The starting design was a nanobody (VHH) directed at an FkbM family methyltransferase from Pseudomonadota. No binding was measured; all structures and outcomes described here were computed predictions.

Target sequence: MLYETKDNFKIYLDLRQYHMTFGIFNGQYEKFDIDIIKAVTPDKGVFFDVGGNVGYYSLSVATKPNFSGKIVSFEPLPHLWNLFSKSIVENKLSKIVTVHKLALADAPGTMELNTAEHTVNAGATSLIAGSGNTKSERSTKVETLDAMAKGLKPDSIKIDIEGAEGLFFAGAVKTIPASNPTMLVEVNREVLATLSKTTPGRIFDRLAGWGYEVWEVLEDSVRQLPTPQAIDTAFPAGRVANILAIHPDRKRDVAERLKTLNLTL

Starting nanobody, numbered sequentially rather than by an antibody scheme: QVQLQESGGGLVQAGGSLRLSCAASGNTFRGKPMGWYRQAPGKEREFVAAIGRNGNTLYADSVKGRFTISRDNAKNTVYLQMNSLKPEDTAVYYCASPDTGYWGQGTQVTVSS

Predicted starting complex, target first:
Amino acid sequence: MLYETKDNFKIYLDLRQYHMTFGIFNGQYEKFDIDIIKAVTPDKGVFFDVGGNVGYYSLSVATKPNFSGKIVSFEPLPHLWNLFSKSIVENKLSKIVTVHKLALADAPGTMELNTAEHTVNAGATSLIAGSGNTKSERSTKVETLDAMAKGLKPDSIKIDIEGAEGLFFAGAVKTIPASNPTMLVEVNREVLATLSKTTPGRIFDRLAGWGYEVWEVLEDSVRQLPTPQAIDTAFPAGRVANILAIHPDRKRDVAERLKTLNLTL
Amino acid sequence: QVQLQESGGGLVQAGGSLRLSCAASGNTFRGKPMGWYRQAPGKEREFVAAIGRNGNTLYADSVKGRFTISRDNAKNTVYLQMNSLKPEDTAVYYCASPDTGYWGQGTQVTVSS
């Protein structure tokens, strides 16, 4: 279904992705989170969209006023990748936005995609290695961000890969420290444990090891999480939300940009 | 938790009209998109229509121009006006709050030729 958003871009939506599609249709799908990533991405900046889905974050950044930068996105699900690719063409954004049909993790290879045949939410499909609980055994190419960045230095990254975030960071050990991008990262304790064999606290420790401050993204505000215990407490089982990782080298610029959203860091 | 309760289904002749209603409680309804889906026997559930918090609407191509979705926020109710009904419209119609994952039990619509 082709839908024209209030931000004057068109997007191909999957009507079986109930939460995302009708959140976008209602104008409320992760609106604060999208406003953050748009604000912290410079007009000539580089944005990486990891887990691009139907392309809502990428298209929102690409069509913000005065944007003349570059966007590189990664979406392993063929159906979502196809919808995203069609939306890029529909908006004439092929010179600005590239979407790769692959997953990002800790090493190159292949992974099986676990598609639930009886769900109507394609975005709920997860990367489940070896579980075999469904009849669909589709595979996807896997690469590291370090291999795929090809010398590009992102100013911002969105990471939403449904529990593979720990594997992603393990594959980004050159790219992230080289440019200190501002990052928006989904945290889901249960799927982090399953797919990345890690915890929110260990994700914090990796980000802190690179020098990052970690901020919880709330409905209309942000709150600093100063310790790994703070993030573990904020993200119990059953909670799914984003954190904002800000490197001190960018903090002054990010703080200035976030004033447009009435945020004080 | 919230219940969605459909009503207004039944048997109608081809070319006829029918109006479906869906009553919802406040937290499923207020500020949320509401929609209608349908499922014919042996087929996948398919999208019919949706209405956003601000009254913006979306229709499946197969019903566009024939069906009208509306909402009454004071009554926490969403409606589906179905005109120029065809035998292909025969299905169980489900009210949904798709953002929250709540579904009604469905109401049967049967269009005879």

The nanobody sat against a largely helical patch bearing target F22, F25 and N26. Binder P33 in CDR1 packed against all three, A50 in CDR2 against both phenylalanines, and P98 in CDR3 against F22. Framework F47 covered target M1, L15 and F22, and binder L58 lay against target M1 and F25. The backbones of binder G31 and R53 hydrogen-bonded to target N26, and binder N56 to the backbone of target F25.

## Variant 1: G52V

G52V in CDR2 was predicted to give a severely impaired binder. The glycine had only grazed target F25 and N26, and with valine no reliable pose was found. A branched, nonpolar side chain may fit poorly there.

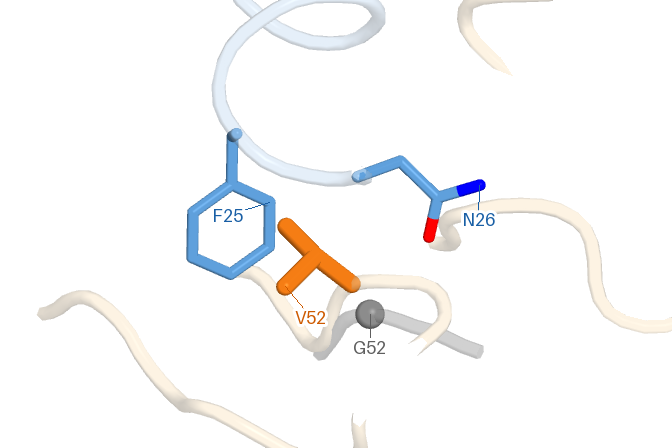
G52V overlaid on the earlier pose near target F25 and N26, with the old side chain gray, the new one orange and target residues blue. Throughout, dashed lines are the polar contacts of just the one model drawn; the description keeps to bonds found in a majority of the models.

## Variant 2: G31A

With G31A in CDR1, the modelled interface was about as good as that of the best design so far, still the starting nanobody. Alanine kept the hydrogen bond to target N26, which used the binder's backbone. The substitution was not retained.

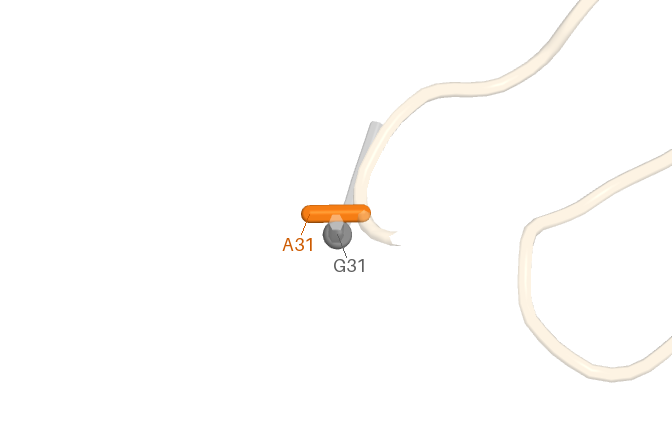
G31A, with no target residue close enough to be drawn.

## Variant 3: D99Y

Introducing D99Y into CDR3 raised predicted affinity sharply. The aspartate had made no consistent contact. Tyrosine packed against target H19, G23 and Q28, and its backbone hydrogen-bonded to H19, while binder R53 lost its packing on target Q28. The broad ring probably covered surface that a short, charged side chain had left unused. D99Y was carried forward.

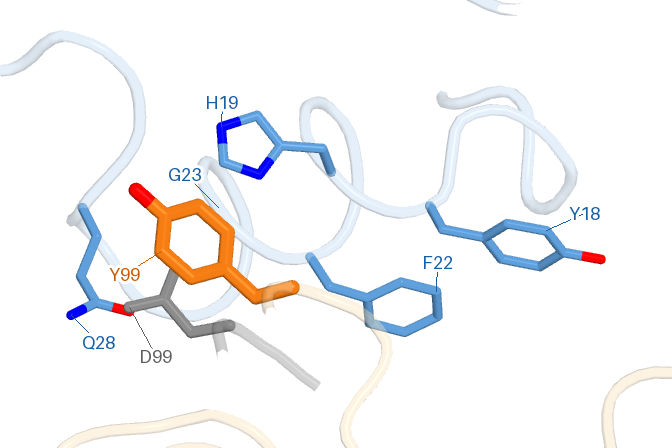
D99Y with target Y18, H19, F22, G23 and Q28.

## Variant 4: P33S, L58A, Y59I

Combining P33S, L58A and Y59I gave a much poorer predicted binder, with no dependable pose. Binder P33 and L58 had both packed on target F25, whereas Y59 had only brushed target M1. Loss of nonpolar packing was a plausible cause, but the three effects could not be separated.

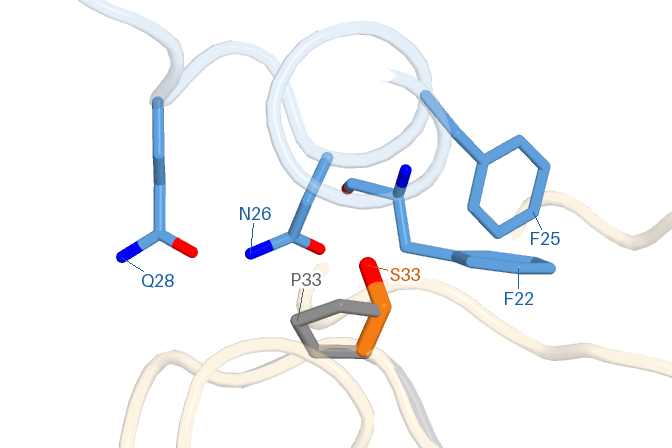
P33S overlaid on the earlier pose, with target F22, F25, N26 and Q28.

## Variant 5: N56E

The modelled interface with N56E in CDR2 was worse than that of the best design so far. Glutamate still packed on target F25 but lost the hydrogen bond to its backbone. Unlike asparagine, a carboxylate cannot donate to a backbone carbonyl, which may explain the decline.

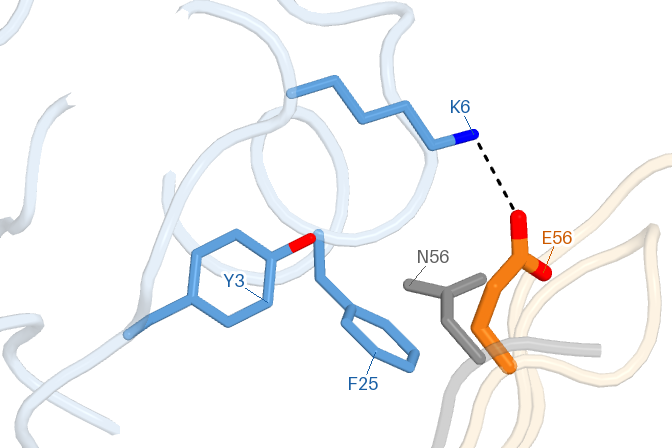
N56E with target Y3, K6 and F25.

## Variant 6: R53K

With R53K in CDR2, predicted affinity held. Lysine preserved the packing and the bond from the binder's backbone to target N26, losing only a second bond to that residue's backbone. That bond appeared dispensable, and the best design was unchanged.

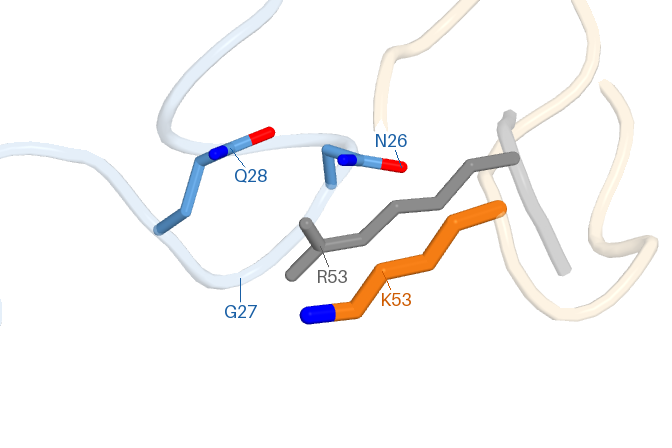
R53K with target N26, G27 and Q28.

## Variant 7: G52L

The G52L variant was predicted to be a far weaker binder. As with valine, light contact with target F25 and N26 gave way to an uncertain pose. This suggested that purely hydrophobic bulk was unsuitable at this position.

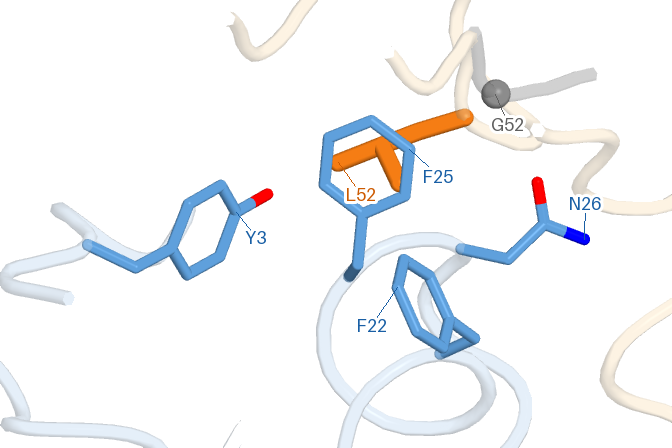
G52L overlaid on the earlier pose, with target Y3, F22, F25 and N26.

## Variant 8: G31R, T57I, P98A

With G31R, T57I and P98A, the computed interface fell far below that of the best design so far and could not be placed reliably. The backbone of binder G31 had bonded to target N26 and Q28, T57 had grazed target F25, and P98 had packed on target Y18 and F22. Crowding by arginine or loss of the proline ring could have been responsible.

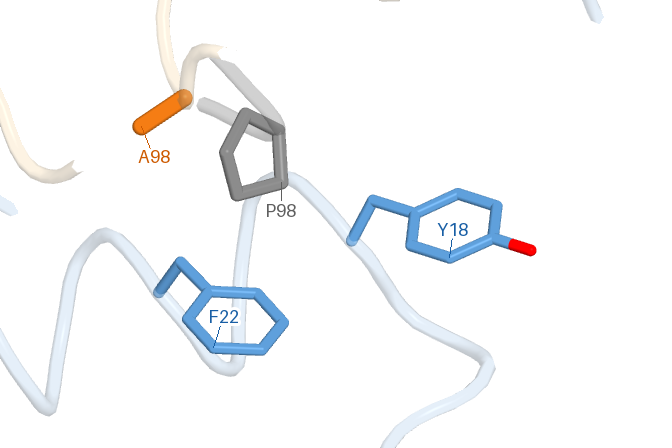
P98A overlaid on the earlier pose, with target Y18 and F22.

## Variant 9: P33L, R53T, Y99W

Introducing P33L, R53T and Y99W lowered predicted affinity steeply and left no trustworthy pose. Binder P33 had packed on target F22, F25 and N26, R53 had bonded to N26, and Y99 had covered target H19, G23 and Q28. The larger leucine and tryptophan may have overfilled their sites, though no substitution was tested separately.

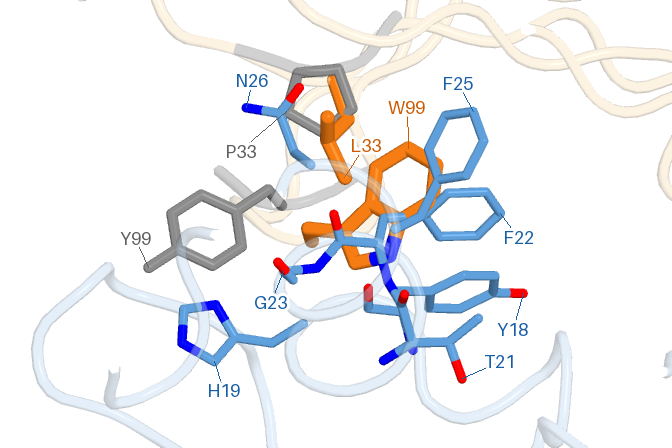
Y99W and P33L overlaid on the earlier pose, with target Y18, H19, T21, F22, G23, F25 and N26.

## Variant 10: L58T

L58T in CDR2 gave a greatly impaired binder in the prediction, without a well-defined pose. Leucine had packed against target M1 and F25. Shorter, more polar threonine probably could not fill this hydrophobic site, so L58A may likewise have contributed in variant 4.

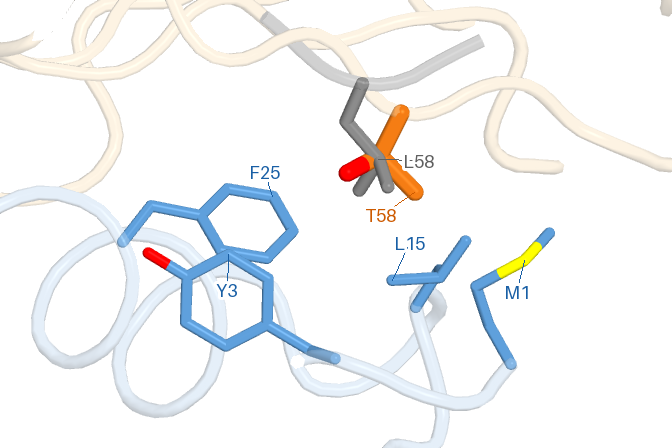
L58T with target M1, Y3, L15 and F25.

## Variant 11: F29L, G52N, R53K

With F29L, G52N and R53K, the modelled interface was better than that of the best design so far. Where glycine had made little contact, binder N52 packed on target F25 and N26 and hydrogen-bonded to the F25 backbone. Binder N56 lost its bond to that backbone, and both it and P33 lost packing on F25. Binder F47 gained packing on target M1, and Y99 on target F22.

Position 29 made no steady contact before or after, and R53K, which again kept its backbone bond to target N26, had been neutral alone. G52N was therefore the likeliest contributor, although it was not isolated. Its amide offered a hydrogen bond that valine and leucine could not. All three substitutions were carried forward.

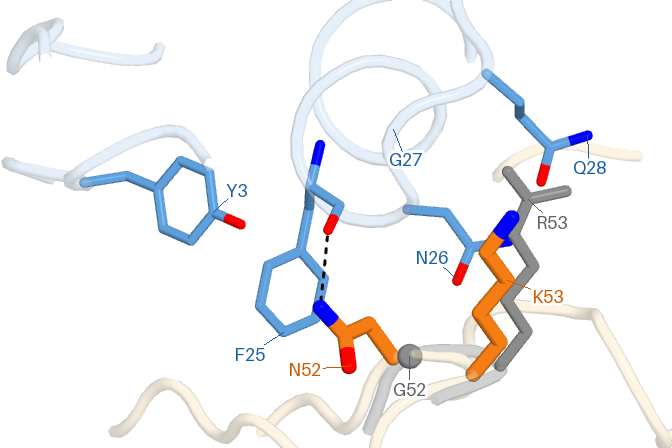
R53K and G52N with target Y3, F25, N26, G27 and Q28.

## Variant 12: N56D

Predicted affinity was essentially unchanged by N56D. The asparagine now only skimmed target F25, and aspartate lightly touched target Y3 and F25. Little was apparently lost or gained, and the substitution was not kept.

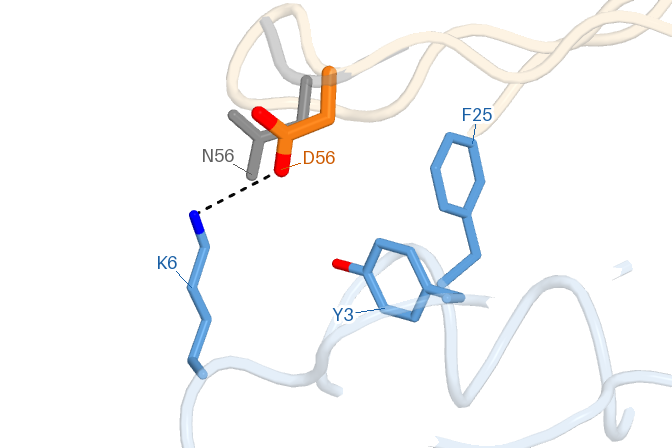
N56D with target Y3, K6 and F25.

## Variant 13: N52T, Y59I, Y99N

The variant with N52T, Y59I and Y99N was predicted to bind far more weakly and had no credible pose. It removed both the amide bonded to the target F25 backbone and the ring covering target H19, F22, G23 and Q28. Either loss seemed a likelier cause than the change at peripheral binder Y59.

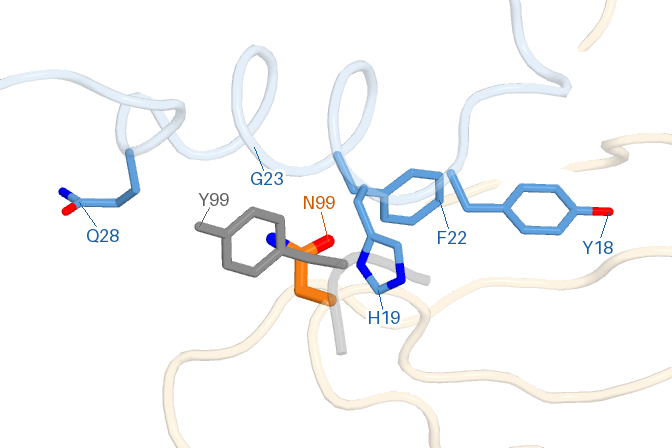
Y99N with target Y18, H19, F22, G23 and Q28.

## Variant 14: K32Y, P33R, K53T

With K32Y, P33R and K53T, the computed interface was much worse than that of the best design so far, and its placement was uncertain. Binder K32 had grazed target N26, K53 had bonded to it, and P33 had packed on it and target F22. A long, charged arginine may have suited the proline's site poorly, but threonine at 53 was also shared with variant 9.

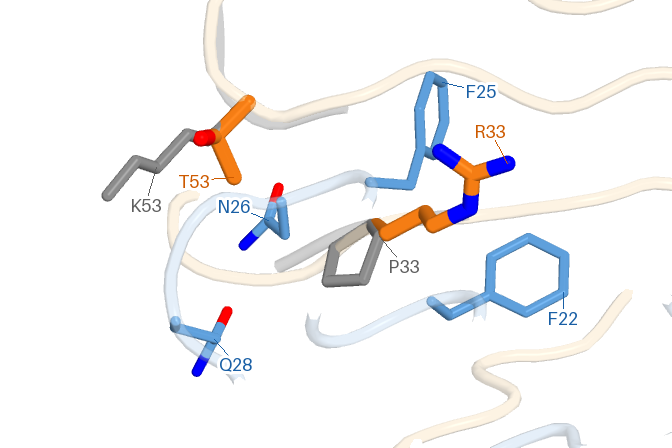
P33R and K53T overlaid on the earlier pose, with target F22, F25, N26 and Q28.

## Variant 15: P33A, N56K, P98G

Introducing P33A, N56K and P98G reduced predicted affinity. Binder A33 kept the packing on target F22 and N26, and K56 gained packing on target Y3 and F25. Binder G98, however, lost the proline's packing on target Y18 and F22, only brushing H19 and F22. Binder F47 and Y99 also stopped packing on target F22, so poorer coverage of that ring was a plausible explanation.

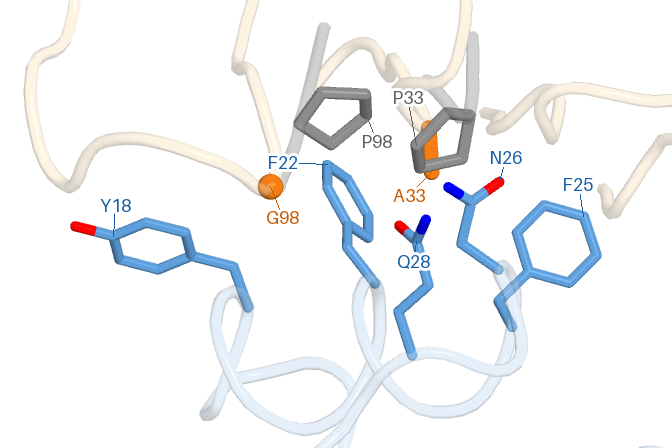
P33A and P98G with target Y18, F22, F25, N26 and Q28.

## Variant 16: N56E

N56E, now in the background containing N52, gave an improved predicted binder. Whereas asparagine had barely reached target F25, glutamate packed on it and hydrogen-bonded to target Y3, which the shorter aspartate had only touched. The contrast with variant 5 probably arose because binder N52 had taken over the bond to the target F25 backbone, freeing position 56. N56E was retained.

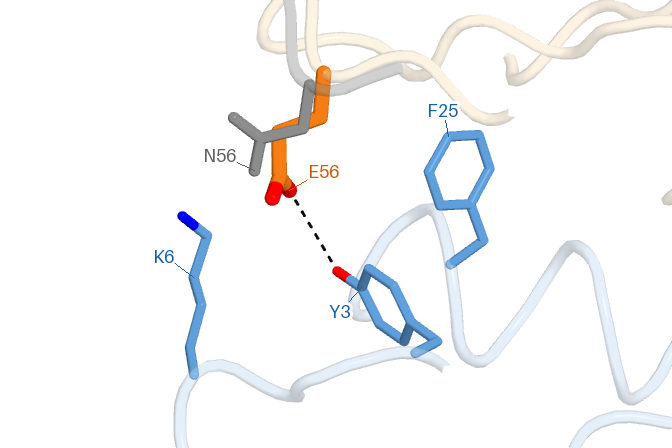
N56E with target Y3, K6 and F25.

## Final design

The best design overall carried F29L, G52N, R53K, N56E and D99Y. It was predicted to bind far better than the starting nanobody, with a confidently modelled interface.

Final sequence: QVQLQESGGGLVQAGGSLRLSCAASGNTLRGKPMGWYRQAPGKEREFVAAINKNGETLYADSVKGRFTISRDNAKNTVYLQMNSLKPEDTAVYYCASPYTGYWGQGTQVTVSS

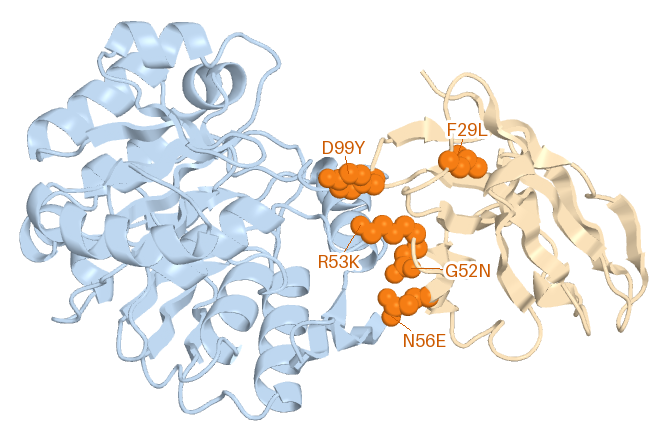
The final complex, with the target pale blue, the binder pale orange and side chains differing from the start as orange spheres.

The predictions favored nonpolar coverage of target F22 and F25 by binder P33, F47, A50, L58 and P98, with tyrosine at 99 extending over target H19, G23 and Q28. Framework Y37 and W103, never varied, packed on target Y18, and Y37 also bonded to the target L15 backbone. Among polar contacts, the predictions favored asparagine at binder 52 for the target F25 backbone and, once that was present, glutamate at 56 for target Y3. Binder positions 31 and 53 held target N26 through their backbones, accepting glycine or alanine and arginine or lysine, respectively.

The predictions disfavored valine or leucine at binder 52, a shorter, polar residue at 58, and removal of the N56 bond without a replacement. Replacing P33, P98 or Y99 also fared poorly, although those changes were tested only in combinations.